# Fitting a minibinder to a bacterial glycosyltransferase 2-like protein

The surface that this binder covers is largely hydrophobic. It lies on a bacterial glycosyltransferase 2-like domain-containing protein, where two helical stretches and their adjoining loops present aliphatic and aromatic side chains, interspersed with a few charged ones, mostly positive.

Target sequence: MKDISITIVAYNDEEDVKNAVRSIMECTALAVSKELFLVDNSSKKNGLFRLEQKYPEVTYLRPGKNLGFGGGHNYVLSRLDSRFHAIVNPDIILTEDSFTALLKFMEEQESVGMAVPRMTDAEGNLQPVYRRELTVADMGIRMFLSSHFKKRQSYHTMQDMDYEKPFPVPFAQGSFLFLRTELFRQLGGFDRRYFMYMEDADLCRQVSQCSSVWYCPHTTVIHKWEKGSHKDLSLLKIHVTSMVRYFRKWGWKLC

Starting binder sequence: MSEEERVEKMLEEMVELIEELEEEGVSEEDLLDVAKEEFGYIFLMIINGASPEEAKKIYRNYLNS

This is the structural model for those sequences.
Amino acid sequence: MKDISITIVAYNDEEDVKNAVRSIMECTALAVSKELFLVDNSSKKNGLFRLEQKYPEVTYLRPGKNLGFGGGHNYVLSRLDSRFHAIVNPDIILTEDSFTALLKFMEEQESVGMAVPRMTDAEGNLQPVYRRELTVADMGIRMFLSSHFKKRQSYHTMQDMDYEKPFPVPFAQGSFLFLRTELFRQLGGFDRRYFMYMEDADLCRQVSQCSSVWYCPHTTVIHKWEKGSHKDLSLLKIHVTSMVRYFRKWGWKLC
Amino acid sequence: MSEEERVEKMLEEMVELIEELEEEGVSEEDLLDVAKEEFGYIFLMIINGASPEEAKKIYRNYLNS
């Protein structure tokens, strides 16, 4: 059994993936046993398979079709043999030993099922990945009215919290999630009805039903820019469909 | 019909409308503007308790001011 397992789902982002994997391998203490699953959903040819040759901890997998975000992470669910599992986006960069910090945090707090680190851009600006309860209004503001309602957006993304202390998080964006492997398996991974979007919110809500989701102040992870769904019509339609599925499953909250 | 049922229906109709206009050859930029407008109506219904017809009137007056 490894200390940690890590899954990165790639989609036509070869350079980001290379940088993410390198930063994980360079920053993580050798004493932390780890296995990294690189699930390649890409439509284009790439050199990602070479990472398996370079790093003995890396297992490269190519499913042969785009499984979506949640489906890509679920692809390795039966292979996981670790204490803790990390769901990691390709555009993540470590600059310190975040996994040792997260291990310690989770080990000291048995009631915590999932931890989210401090997430910043390269310049150190806090990223809005922590959110209060999701509502139709708040999601729509982020999708269609993101230049408006700045006070409401700031509150919804928990920017008023003290980031020097741990606090519970109702919803964490799925860019970097660190959770107990046994819990992730017991939940059956991500709900497969979501092709894309909302599967991270659904997972957080499922964890909260039987455990808790917490912000961990003891480490910082860099996350690059995320493109919004309102910039691509097909992604926007998927996002709205997934939002409806989420609220049908958990109950509607309009604002 | 409940407020939640009405919002759900309007979200589904928004997607259907966008798909229909896409098949008619409407540009992606214009379709994204349609989506923003349709959500604007939903937002006004949620915040103000407006009917769909009232939300459209309020939204159009706001954009023209």

The binder has 65 residues in three helices, so every residue numbered above 65 belongs to the target. Helix 1 runs from Leu254 and Trp252 past Val244 and Val240 to Leu233, forming salt bridges with Arg248 and Lys237. Helix 2 also meets Leu233, then crosses the patch around Phe144, Gly140 and Ala137.

All structures and binding outcomes here are computed predictions, not assay results. Each step applies its swaps to the best design so far and is compared with that design.

## Step 1: Glu12Lys/Ala35Ile/Phe39Ser

Glu12Lys/Ala35Ile/Phe39Ser comes out far behind the starting design in the prediction. No reliable binding arrangement emerges, so only the old contacts offer clues. Lysine puts a positive charge where Glu12 pairs with Arg248, isoleucine adds bulk where Ala35 meets Phe144 and Leu236, and serine removes the ring that covers Gly140, Phe144 and Leu145. Any of these could be costly, and none is kept.

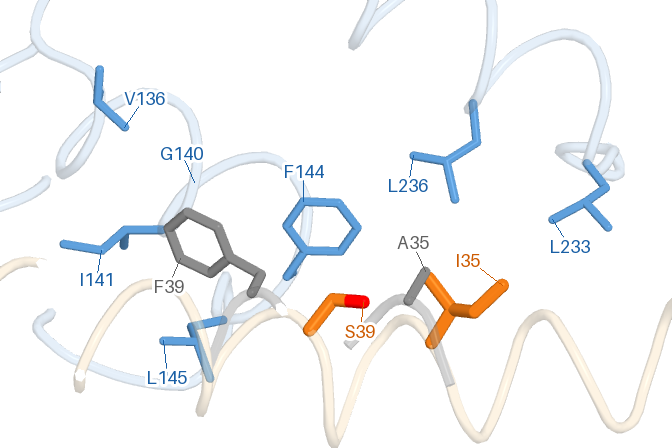
Phe39Ser and Ala35Ile near Gly140, Phe144 and Leu236, with old side chains in gray, new ones in orange and target residues in blue. Dashes in these pictures mark polar contacts in a single prediction; the description keeps to bonds found in a majority of the models.

## Step 2: Val15Leu/Ala50Tyr

With Val15Leu/Ala50Tyr, the binder comes out ahead in the prediction, and both swaps carry forward. Leu15 lies against Lys237 and Val240, as valine does, and its longer side chain may fill that space better. Loop position 50 makes no lasting target contact as either residue, while Ala35 loses touch with Leu236. Leucine is the easier explanation, but the two effects are not separated.

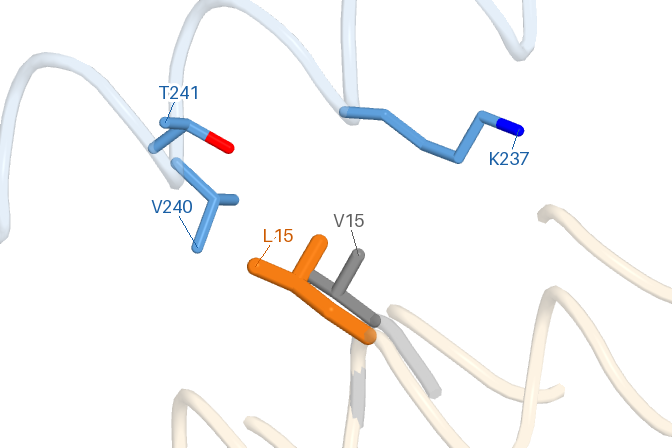
Val15Leu beside the target's Lys237, Val240 and Thr241.

## Step 3: Leu11Ile/Leu32Ile/Ile47Phe

The prediction puts Leu11Ile/Leu32Ile/Ile47Phe about level with the best design so far, which stays in place. Ile11 keeps Trp252 but gives up Met243 and Val244, and Ile32 only grazes the target where leucine rests on Lys231 and Leu233. Phe47, however, turns a faint contact with Cys255 into packing against Ala137, Arg152 and Cys255. Gains and losses may cancel, or each may matter little.

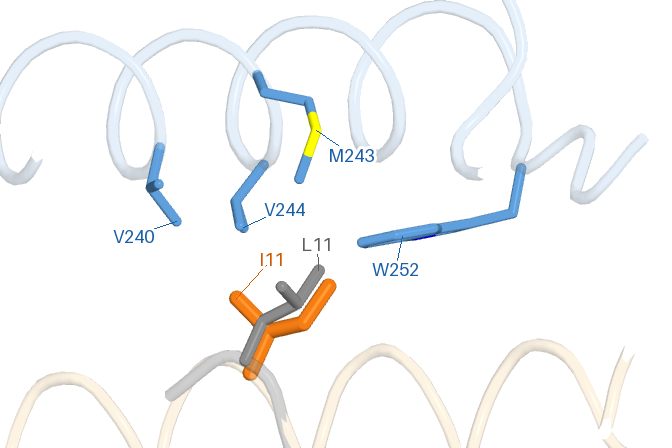
Leu11Ile among the target's Val240, Met243, Val244 and Trp252.

## Step 4: Lys36Arg/Glu38Arg/Gly40Ala/Phe43Leu

Lys36Arg/Glu38Arg/Gly40Ala/Phe43Leu comes out ahead in the prediction and becomes the best design so far. The contacts hardly explain why. Arg36 keeps Phe144, Leu43 keeps Ala137, Ile141 and Phe149, and positions 38 and 40 have no steady target partner, although Phe39 now reaches Val136. Alanine generally favors a helix more than glycine does, so a steadier helix 2 is one possible cause, and a better fit of leucine is another.

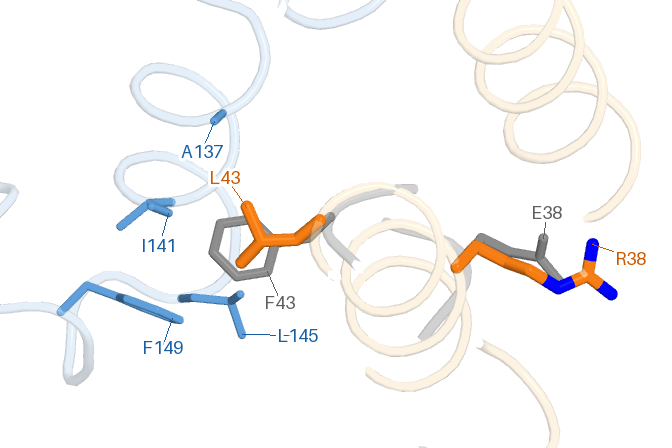
Phe43Leu and Glu38Arg, shown with the target's Ala137, Ile141, Leu145 and Phe149.

## Step 5: Glu12Asp/Arg36Leu

The pair Glu12Asp/Arg36Leu falls far behind in the prediction and is dropped. Asp12 preserves the salt bridge to Arg248 and Leu36 still meets Phe144, so their own contacts do not account for the loss. Further along helix 2, Phe39 loses Val136, and Leu43 trades Ile141 and Phe149 for Leu145. This suggests that the helix sits less well on its hydrophobic patch.

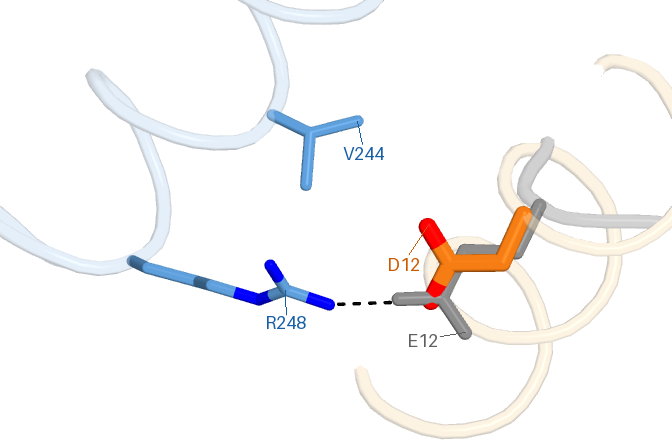
Glu12Asp next to the target's Val244 and Arg248.

## Step 6: Glu3Leu/Glu22His

Glu3Leu/Glu22His comes out roughly even in the prediction and is not adopted. Leu3 touches Leu254, as glutamate does. His22 gives up the salt bridge to Lys237, Glu28 loses its hydrogen bond to the Leu233 backbone, and Phe39 loses Val136. Either these interactions contribute little, or a better hydrophobic match at position 3 makes up for them.

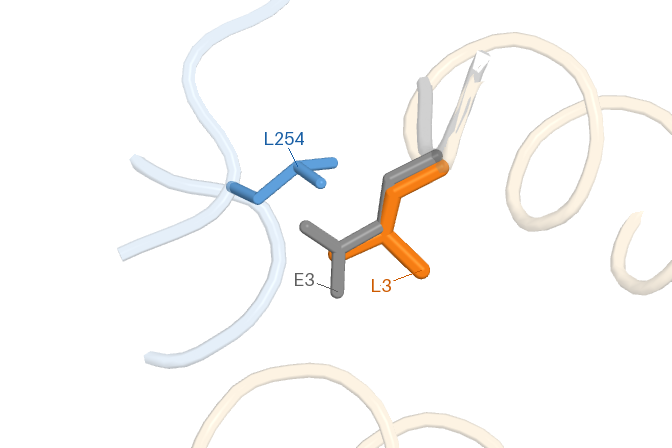
Glu3Leu beside the target's Leu254.

## Step 7: Glu3Leu/Glu12Phe/Glu19Asp

Combining Glu3Leu/Glu12Phe/Glu19Asp puts the binder ahead in the prediction, and all three swaps are kept. Leu3 again rests on Leu254. Phe12 exchanges a salt bridge with Arg248 for packing against Val244 and Arg248, plausible partners for a ring, which can cover valine and lie along arginine. Asp19 forms a salt bridge with Lys237, which Glu19 only brushes.

Glu8 loses its packing against Arg248 but still supplies an opposite charge, while Leu11 loses Val244 and Phe39 loses Val136. The benefit cannot be assigned to any one swap.

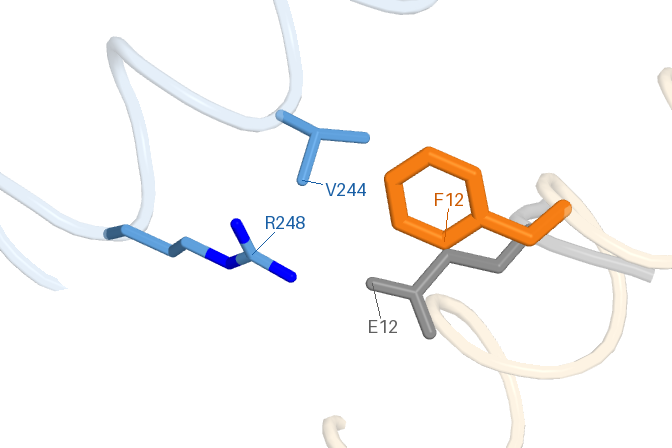
Glu12Phe with the target's Val244 and Arg248.

## Step 8: Leu32Ile/Ile47Phe

Leu32Ile/Ile47Phe finishes about level in the prediction, leaving the best design so far unchanged. Position 32 shifts from Leu233 to Lys231. Where Ile47 only skims Arg152, Phe47 lies against Ala137, Ile141, Phe149, Arg152 and Cys255. As in step 3, a wider footprint brings no net advantage, though the accompanying Ile32 could be masking a benefit.

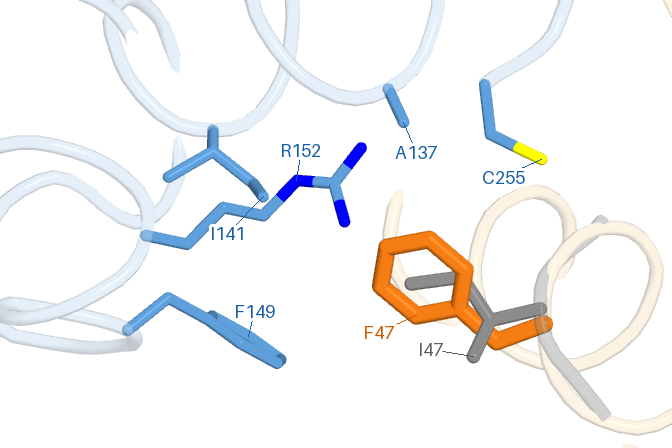
Ile47Phe among the target's Ala137, Ile141, Phe149, Arg152 and Cys255.

## Step 9: Phe12Leu/Met14Ala/Leu15Phe

In the prediction, Phe12Leu/Met14Ala/Leu15Phe comes out far behind, and it is discarded. Leu12 loses Val244 and scarcely reaches Arg248, and Ala14 lacks methionine's contact with Phe144. Phe15 retains Lys237 and Val240, but nearby Leu11 loses Val240. The smaller side chains probably leave gaps, and the new ring may crowd its neighbors.

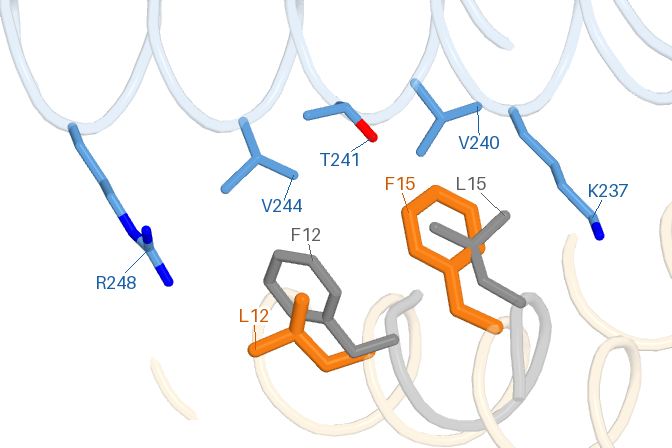
Leu15Phe and Phe12Leu along the target's Lys237, Val240, Val244 and Arg248.

## Step 10: Leu11Ile/Asp30Glu/Ser51Gly/Arg60Glu

Leu11Ile/Asp30Glu/Ser51Gly/Arg60Glu comes out behind in the prediction and is not kept. Of these positions, only 11 touches the target steadily, and it moves from Val240 and Met243 to Val244 and Trp252. Isoleucine branches closer to the backbone and may fit less well. Yet the same swap is part of the level result in step 3, so the other three may contribute by altering the binder's fold or charge.

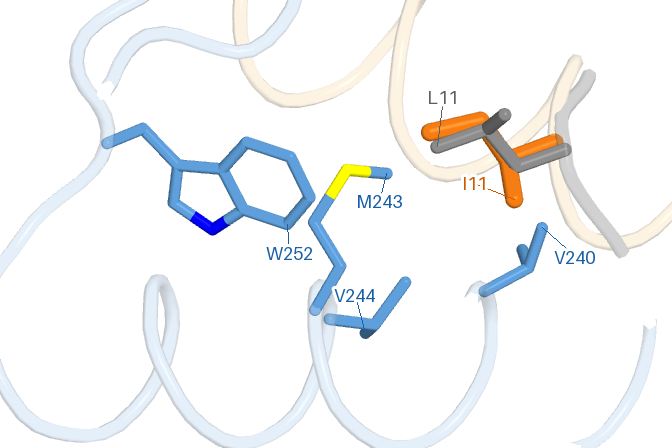
Leu11Ile with the target's Val240, Met243, Val244 and Trp252.

## Step 11: Glu4Arg/Phe12Ile/Met14Val/Glu28Leu

The binder carrying Glu4Arg/Phe12Ile/Met14Val/Glu28Leu lands far behind in the prediction and is set aside. Arg4 keeps Trp252 and Leu254 and adds a hydrogen bond to the Trp252 backbone. Leu28 removes a negative charge near Asp232 and still touches Leu233, but its side chain cannot bond to that residue's backbone. Ile12 loses Val244 and only grazes Arg248, while Val14 loses Phe144. These last losses echo step 9, suggesting that reach matters at position 12, position 14 or both.

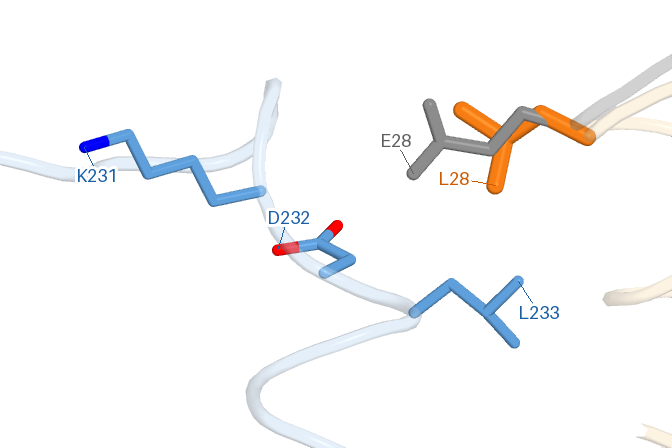
Glu28Leu near the target's Lys231, Asp232 and Leu233.

## Step 12: Leu3Gln/Glu28Arg/Leu32Met/Phe39Glu

Leu3Gln/Glu28Arg/Leu32Met/Phe39Glu comes out behind by a wide margin in the prediction, so nothing carries forward. Gln3 retains Leu254, Met32 adds Leu236, and Arg28 leaves Leu233 for a hydrogen bond to the Lys231 backbone. Glu39 stays against Gly140 and Phe144 but loses Leu145. Placing a carboxylate on this nonpolar patch is a likely penalty, because it must shed water without gaining a charged partner.

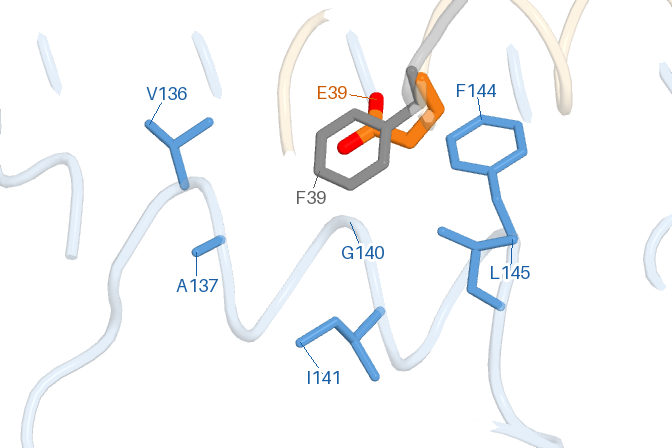
Phe39Glu beside the target's Gly140, Ile141, Phe144 and Leu145.

## Step 13: Glu8Asn/Leu11Met

The prediction places Glu8Asn/Leu11Met far behind, and both swaps are dropped. Asn8 keeps Trp252, loses Val244 and replaces the salt bridge to Arg248 with a hydrogen bond. Met11 keeps Met243 but trades Val240 for Val244. With phenylalanine at position 12, Glu8 is the binder's remaining charged partner for Arg248, so neutralizing it may be costly, as may the altered packing at position 11.

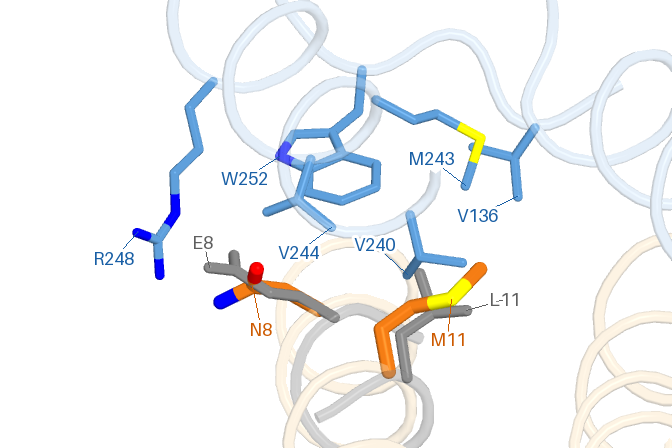
Leu11Met and Glu8Asn with the target's Val240, Met243, Val244, Arg248 and Trp252.

## Step 14: Phe39Asn/Leu43Asp

With Phe39Asn/Leu43Asp, the design comes out far behind in the prediction and is rejected. Asn39 holds on to Phe144 but loses Gly140 and Leu145. Asp43 abandons leucine's packing against Ala137, Ile141 and Phe149, instead meeting Gly140 and Leu145 and hydrogen bonding to the Ile141 backbone. Neighboring contacts rearrange too. The new bond apparently cannot repay the loss of hydrophobic cover.

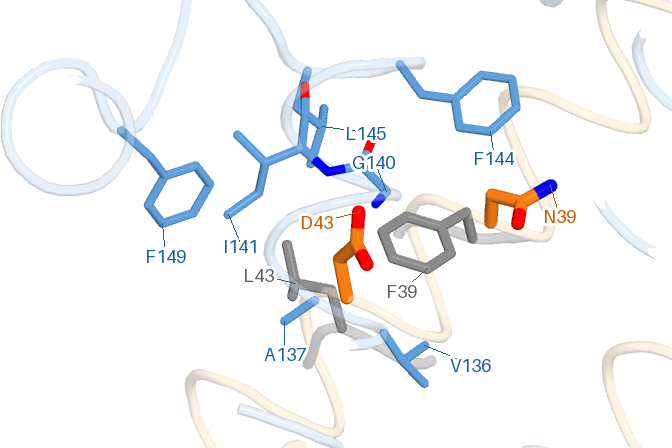
Leu43Asp and Phe39Asn near the target's Ala137, Gly140, Ile141, Phe144 and Phe149.

## Step 15: Leu43Ser/Tyr62Leu

Leu43Ser/Tyr62Leu ends up far behind in the prediction and is not retained. Small, polar Ser43 only skims the patch that leucine occupies, while Leu62 in helix 3 makes firmer contact with His148 than tyrosine does. Among other shifts, Leu11 loses Val240, Ala35 loses Phe144 and Phe39 loses Leu145. Together with step 14, this points to a need for hydrophobic bulk at position 43.

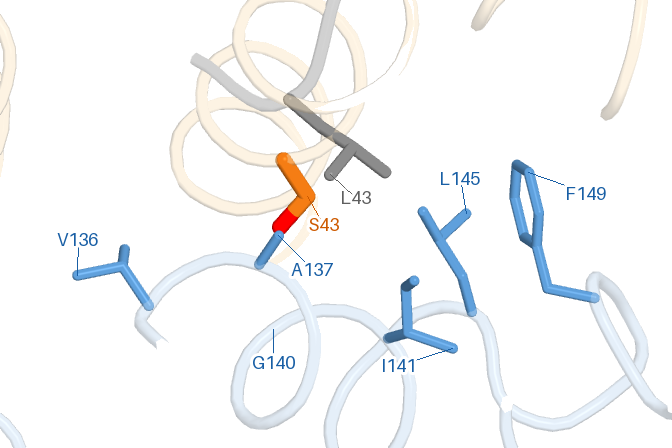
Leu43Ser among the target's Ala137, Ile141, Leu145 and Phe149.

## Step 16: Leu3Phe/Leu31Phe/Phe39Leu

Leu3Phe/Leu31Phe/Phe39Leu comes out far behind in the prediction and is discarded. The binder cannot be placed reliably, so its new contacts are unknown. Rings may be too bulky where Leu3 meets Leu254 and Leu31 meets Leu233, or leucine may cover Gly140, Phe144 and Leu145 less well than Phe39 does. Keeping side chains hydrophobic does not by itself preserve the predicted fit.

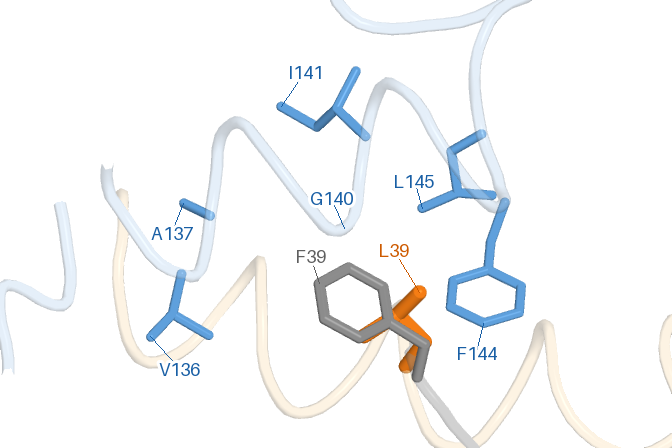
Phe39Leu shown with the target's Gly140, Phe144 and Leu145.

## The resulting design

The best design overall comes from step 7 and stands far ahead of the start in the prediction, with a confidently modelled interface. It carries Glu3Leu/Glu12Phe/Val15Leu/Glu19Asp/Lys36Arg/Glu38Arg/Gly40Ala/Phe43Leu/Ala50Tyr.

Final binder sequence: MSLEERVEKMLFEMLELIDELEEEGVSEEDLLDVARERFAYILLMIINGYSPEEAKKIYRNYLNS

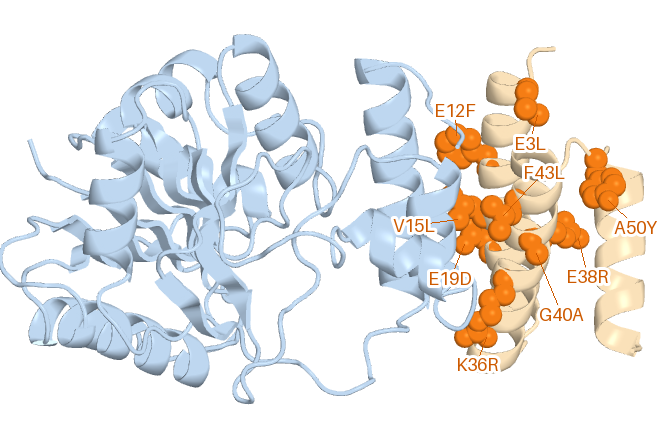
The final complex, with the target in pale blue, the binder in pale orange and side chains that differ from the start as orange spheres.

## What this target wants from a binder

Because every step combines swaps, preferences at single positions remain inferences. On helix 2, the predictions favor phenylalanine at position 39, where a broad ring can lie over Gly140, which has no side chain, and against Phe144 and Leu145. They also favor a substantial hydrophobic residue such as leucine at 43, facing Ala137, Ile141 and Phe149. Leu31 and Leu32 cover Leu233 at one end of the helix, and Ile46 meets Val136, Leu254 and Cys255 at the other.

On helix 1, the favored combination has leucines at 11 and 15 around Val240, phenylalanine at 12 against Val244 and Arg248, and methionine at 14 reaching Phe144. Acidic side chains complement the target's positive charges, with Glu8 facing Arg248, and Asp19 and Glu22 facing Lys237.

The predictions weigh against replacing Phe39, making position 43 polar, shrinking positions 12 and 14 together, and changing Glu8 and Leu11 together. Extra contacts alone, as with Phe47, do not ensure an advantage. What they favor is a hydrophobic face shaped to this surface, with acidic groups placed where the target offers an opposite charge.